# Reshaping a nanobody against an Rrf2 family regulator

An aspartate, carrying a negative charge amid a cluster of leucines, marks the helical site studied here on a bacterial Rrf2 family transcriptional regulator. The binder was a nanobody (VHH) that met this site with its three variable loops, CDR1, CDR2 and CDR3.

Target sequence: MLLTRASEYALLSLDVIRNSNVPMGAEQLATDLCIPKSFLAKILQSLAKKGILESRKGAHGGFILAKTIENISVREVIVAAEGKAPAVFDCTSYVATCPNGAIGT

Starting nanobody: QVQLQESGGGLVQPGGSLRLSCSASGSIYVIIKMGWYRQALGKQRELVANIRRSGTANYIDSVKGRFTISRDNAKNMVYLQMNSLKPEDTAVYFCNALAVLRGGYLSLGDYWGQGTQVTVSS

This is the structural model for those sequences.
Amino acid sequence: MLLTRASEYALLSLDVIRNSNVPMGAEQLATDLCIPKSFLAKILQSLAKKGILESRKGAHGGFILAKTIENISVREVIVAAEGKAPAVFDCTSYVATCPNGAIGT
Amino acid sequence: QVQLQESGGGLVQPGGSLRLSCSASGSIYVIIKMGWYRQALGKQRELVANIRRSGTANYIDSVKGRFTISRDNAKNMVYLQMNSLKPEDTAVYFCNALAVLRGGYLSLGDYWGQGTQVTVSS
Repeated sequence: MLLTRASEYALLSLDVIRNSNVPMGAEQLATDLCIPKSFLAKILQSLAKKGILESRKGAHGGFILAKTIENISVREVIVAAEGKAPAVFDCTSYVATCPNGAIGT
Repeated sequence: QVQLQESGGGLVQPGGSLRLSCSASGSIYVIIKMGWYRQALGKQRELVANIRRSGTANYIDSVKGRFTISRDNAKNMVYLQMNSLKPEDTAVYFCNALAVLRGGYLSLGDYWGQGTQVTVSS
């Protein structure tokens, strides 16, 4: 299975954010993960738009999980990071492993 | 869940080489990052090296230029080539993986092997 750079960066960012007790900004995440800030900022904003992250405003703002890590599907992360469903998660190919509502619809 | 199995440890003389291998198996969707940690007697476990799916690798300073980490994404394998071994490299070496599990929801977790002993002594 192949992940894009965007999906990989999204998953790595979620790992950092879930282990942080403070909101994480794009600049700190980009530094910690050694990835371009502008590229990461777009990914984080898309994750927030899709309800995976929540953006906190202010001088000590940043991103936090919008829901518990257990309630975040891999499919929704990949869709948010890439803008489309990945071929590897095509439900016709992986029927037994597809999330709720993906089989036959 | 995820099972990690290390191999390749042993006894070598200073200046010698070893190649550690680690296989990951279980309900794995994708392994984002794999790595090696070590724990010497009476010390805390410390990072040695890790590698992302992309091939981006990081090393602690004491092993740079001597150790090389690599991975085979298709086989879920990670390797640590250890050259110019020193007595200070003596430790139990643990494989570690940051993985997403099958099942449709995000289940990020750190998974650990049982460890393999590396002993560098004359």

The structures and binding effects described here were computed, not measured. Each design added one mutation to the working design, meaning the best so far, and was compared with it. Residues are numbered sequentially along each chain, not by an antibody scheme.

## 1. Tyrosine 29 to isoleucine

Mutating tyrosine 29 to isoleucine in CDR1 weakened predicted binding. Tyr29 had rested against the target's Met1, Val74 and Ile78, whereas isoleucine met Met1 and Phe89 in a shifted pose. The binder's Arg53 and Leu108 also lost target Leu3 and Leu14, respectively. The shorter side chain probably could not span the same hydrophobic patch.

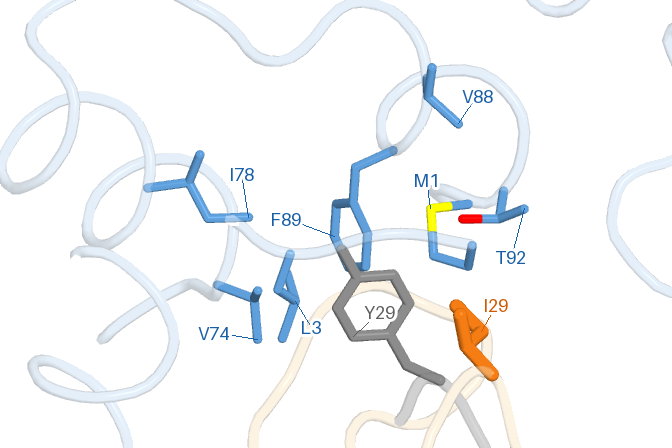
Tyrosine 29 (old side chain, gray) to isoleucine (new, orange), with target residues in blue, including Met1, Val74, Ile78 and Phe89. Dashes in these pictures mark polar contacts in a single prediction; the text counts only contacts that most of the models share.

## 2. Serine 54 to tyrosine

Changing serine 54 to tyrosine in CDR2 raised predicted affinity. Serine had only grazed the target's Glu8. Tyrosine lay against target Leu3, Thr4, Arg5 and Glu8 and hydrogen-bonded to the Leu3 backbone, apparently covering surface that serine was too small to reach. This became the working design.

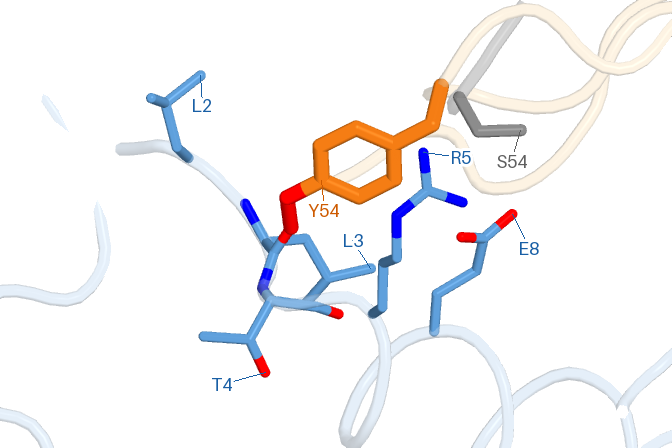
Serine 54 to tyrosine, with target Leu2, Leu3, Thr4, Arg5 and Glu8.

## 3. Leucine 106 to threonine

In CDR3, leucine 106 to threonine left predicted binding about the same. Leucine had touched target Ile69 and Ile72, with a backbone hydrogen bond to the latter. The pose moved, and threonine's backbone bonded to that of target Val74 instead.

Among other changes, binder Tyr54 lost its hold on target Leu3, while binder Lys33 and Arg53 formed salt bridges with target Asp15 and Glu8, respectively. Gains and losses may have cancelled, and leucine was kept.

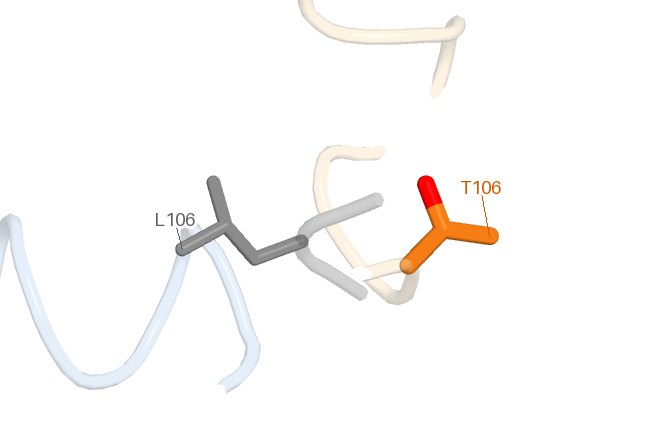
Leucine 106 to threonine, with the old binder laid onto the new pose and no target residue near enough to draw.

## 4. Arginine 102 to lysine

The calculation was essentially indifferent to the CDR3 mutation arginine 102 to lysine. Both side chains are long and positively charged, and neither touched the target consistently. Arginine stayed.

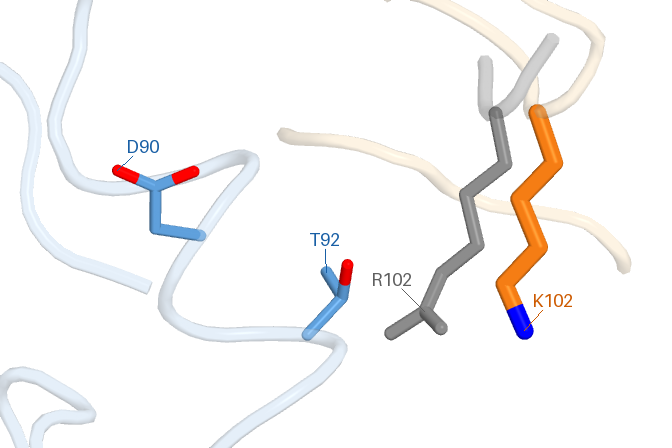
Arginine 102 to lysine, with target Asp90 and Thr92.

## 5. Arginine 102 to tyrosine

With arginine 102 to tyrosine, predicted affinity fell. The ring found no lasting partner on the target either, and binder Leu106 even gained contact with target Val74. The contacts therefore did not explain the decline.

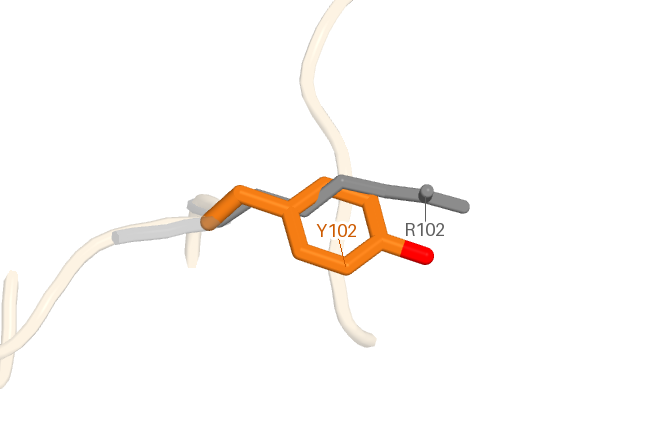
Arginine 102 to tyrosine, with the old binder overlaid on the new pose and no target residue in range.

## 6. Tyrosine 29 to alanine

Tyrosine 29 to alanine was disfavored by the calculation. In the working design the ring leaned on target Val74, but alanine merely brushed target Met1. The binder's Arg53, Tyr54 and Val100 also parted from target Leu3, Thr4 and Leu11, respectively. Together with the isoleucine result, this suggested that a large ring here helped seat the other loops.

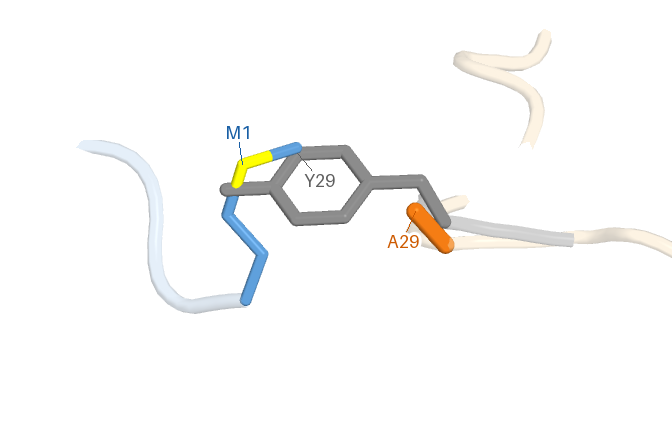
Tyrosine 29 to alanine, overlaid in the new pose beside target Met1.

## 7. Tyrosine 54 to glutamate

Predicted binding was weaker after mutating tyrosine 54 to glutamate. The ring's packing and hydrogen bond near the target's N-terminus disappeared, and a negative charge now sat close to target Glu8, where repulsion was likely. A new salt bridge from binder Arg53 to that glutamate, and contact between binder Val100 and target Val74, evidently did not compensate.

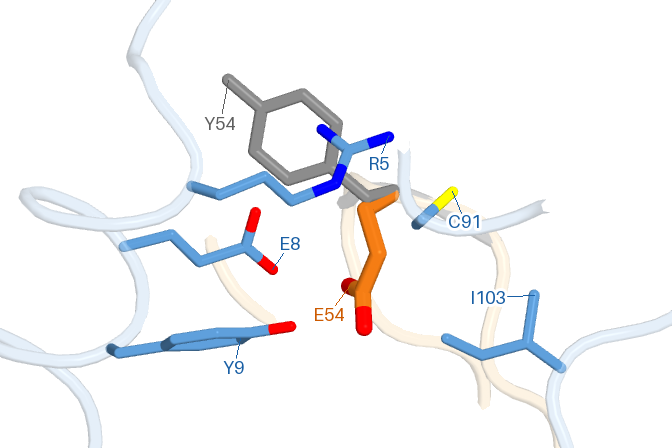
Tyrosine 54 to glutamate, overlaid in the new pose with target residues including Arg5, Glu8 and Tyr9.

## 8. Arginine 102 to histidine

Arginine 102 to histidine lowered predicted affinity. Again, neither residue engaged the target steadily, so the contacts offered no explanation. Since lysine was tolerated while tyrosine and the mostly neutral histidine were not, positive charge or flexibility may have mattered.

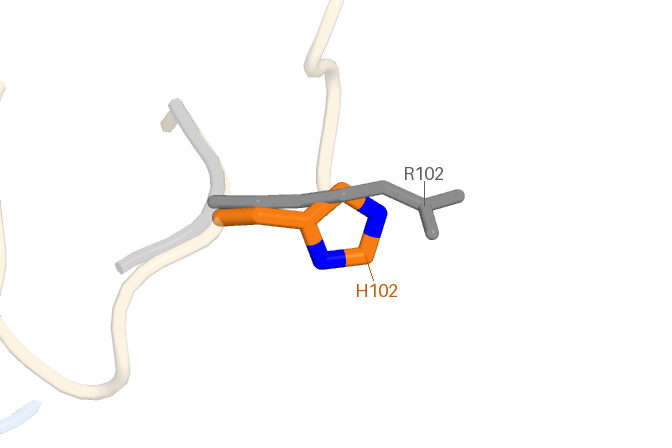
Arginine 102 to histidine, overlaid in the new pose with no target residue close enough to show.

## 9. Leucine 98 to asparagine

The calculation disfavored leucine 98 to asparagine in CDR3. Leucine had sat against target Asp15, which asparagine scarcely reached, and the binder shifted. Its CDR1 picked up new contacts, but binder Ile32 lost target Leu11, and binder Arg52 lost both target Leu12 and its hydrogen bond to the backbone of target Leu33. Leu98 seemed to help set the binder's position.

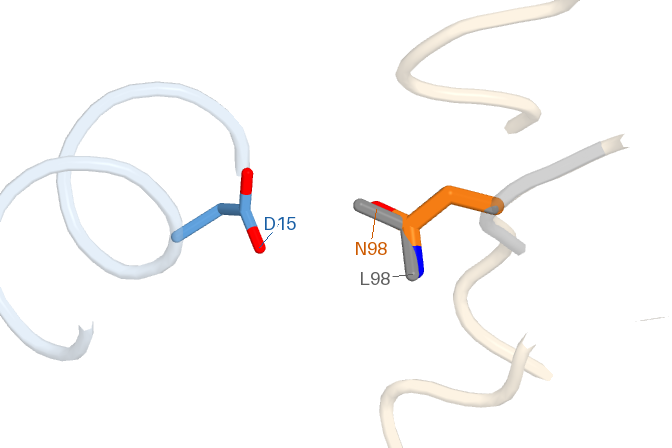
Leucine 98 to asparagine, overlaid in the new pose beside target Asp15.

## 10. Leucine 98 to arginine

Mutating leucine 98 to arginine made predicted binding far weaker. Leucine's contact with target Asp15 might suggest an opening for a salt bridge, but the mutant could not be placed reliably on the target, leaving no contacts to interpret. One possibility is that the long, charged side chain did not fit.

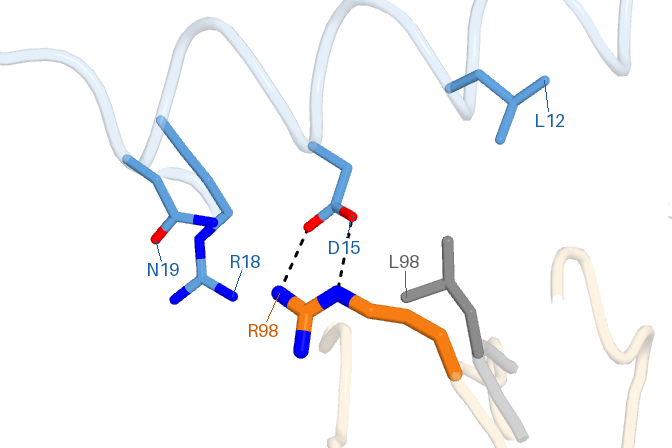
Leucine 98 to arginine, with target Leu12, Asp15, Arg18 and Asn19.

## 11. Leucine 108 to phenylalanine

With leucine 108 to phenylalanine in CDR3, predicted affinity rose. The ring kept leucine's contacts with target Leu14, Asp15 and Arg18 and added Leu11 and Ile69. Nearby, binder Tyr105 gained target Ile72, and binder Leu106 gained target Val74 and Val77. The broader side chain probably filled this largely hydrophobic space better, and it joined Tyr54 in the working design.

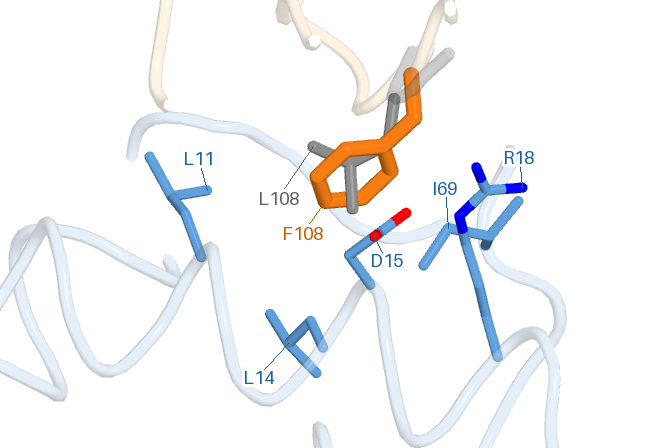
Leucine 108 to phenylalanine, with target Leu11, Leu14, Asp15, Arg18 and Ile69.

## 12. Tyrosine 105 to valine

Predicted affinity held roughly level with tyrosine 105 to valine in CDR3. Tyrosine had stretched along the target from Glu70 to Ser73, while valine reached only Glu70. Binder Leu106 also lost target Val74 and Val77, and binder Phe108 lost target Ile69. The contacts did not reveal why these losses cost so little. Tyrosine was retained.

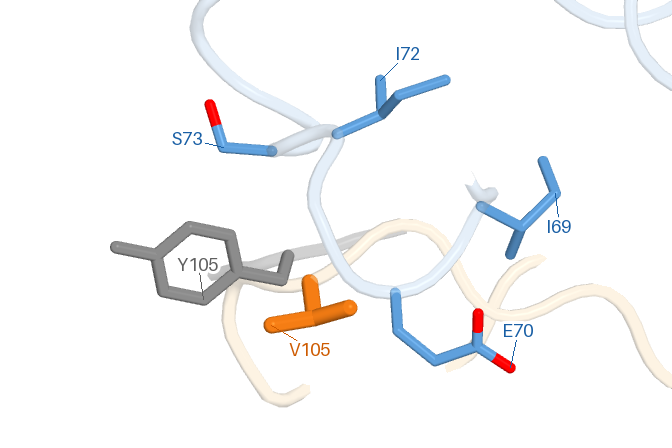
Tyrosine 105 to valine, overlaid in the new pose with target Ile69, Glu70, Ile72 and Ser73.

## 13. Tyrosine 54 to asparagine

Changing tyrosine 54 to asparagine weakened predicted binding. Close packing against target Leu3, Thr4, Arg5 and Glu8 gave way to glancing contact with Glu8 and Tyr9, and the hydrogen bond vanished. Because asparagine is uncharged, losing the ring appeared costly even without repulsion.

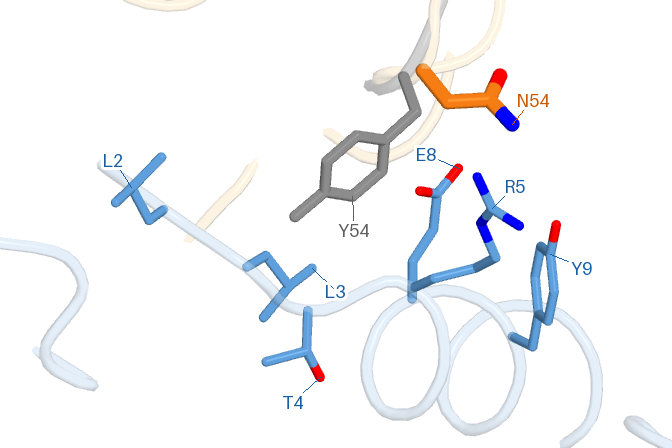
Tyrosine 54 to asparagine, with target residues including Leu3, Thr4, Arg5, Glu8 and Tyr9.

## 14. Isoleucine 32 to leucine

Isoleucine 32 to leucine in CDR1 was favored by the calculation. Both isomers nestled against target Leu11 and Leu12, so the contacts alone did not account for the gain. Moving the branch point farther from the backbone may have eased the fit. Leu32 was carried into the working design.

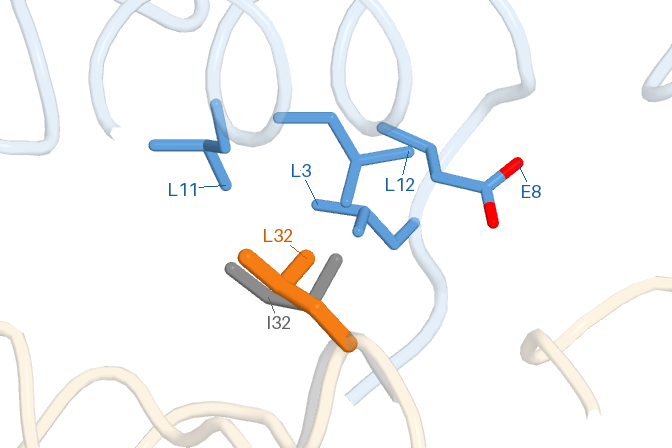
Isoleucine 32 to leucine, with target Leu3, Glu8, Leu11 and Leu12.

## 15. Tyrosine 54 to phenylalanine

Tyrosine 54 to phenylalanine made little difference to predicted binding. Removing the hydroxyl eliminated the hydrogen bond to the backbone of target Leu3, yet the ring still covered Leu3, Thr4, Arg5 and Glu8. This comparison separated the two interactions and pointed to ring packing as the main benefit. Tyr54 remained.

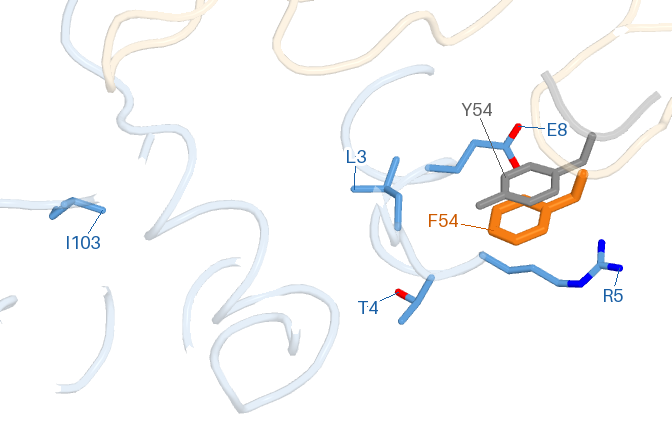
Tyrosine 54 to phenylalanine, with target Leu3, Thr4, Arg5, Glu8 and Ile103.

## 16. Leucine 98 to tyrosine

Predicted affinity fell on changing leucine 98 to tyrosine. Tyrosine preserved the contact with target Asp15 and added hydrogen bonds to it and to target Arg18, but binder Phe108 lost target Leu11 and Leu14. The new polar bonds, which must compete with water, probably did not repay that lost packing. Leucine stayed.

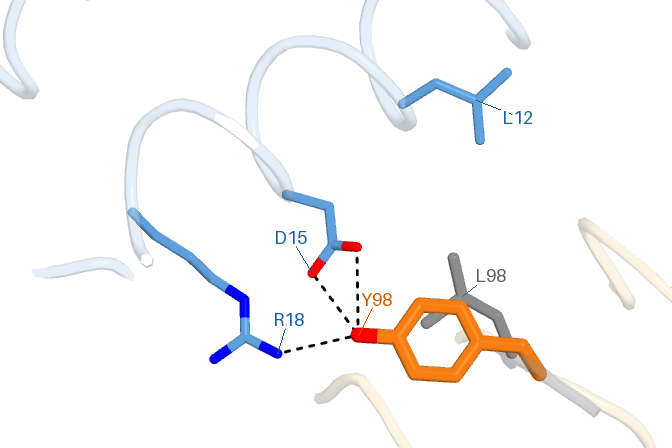
Leucine 98 to tyrosine, with target Leu12, Asp15 and Arg18.

## The resulting nanobody

The best design combined serine 54 to tyrosine, leucine 108 to phenylalanine and isoleucine 32 to leucine. Its predicted binding was far stronger than that of the starting nanobody, and its interface was modelled with confidence.

Final sequence: QVQLQESGGGLVQPGGSLRLSCSASGSIYVILKMGWYRQALGKQRELVANIRRYGTANYIDSVKGRFTISRDNAKNMVYLQMNSLKPEDTAVYFCNALAVLRGGYLSFGDYWGQGTQVTVSS

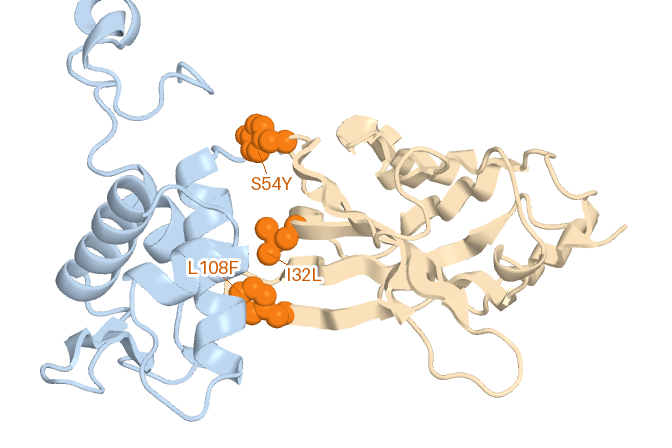
The whole final complex, with the target pale blue, the binder pale orange and the side chains that differ from the start as orange spheres.

## What this target wants from a binder

The predictions favored aromatic side chains at three binder positions: tyrosine or phenylalanine at 54 against the target's N-terminal stretch, phenylalanine at 108 among target Leu11, Leu14 and Ile69, and tyrosine at 29 against target Met1 and Val74. They preferred leucine at 32, facing target Leu11 and Leu12, and at 98, even beside the target's charged Asp15.

The binder's Gly104 and Leu106 added backbone hydrogen bonds to target Val74 and Ile72, and its Arg52 bonded to the backbone of target Leu33. The calculation tolerated valine at binder position 105, threonine at 106 and lysine at 102.

It disfavored smaller aliphatic residues at 29, small polar or acidic ones at 54, and tyrosine or histidine at 102. It also argued against replacing Leu98 with a polar partner for target Asp15, most of all arginine.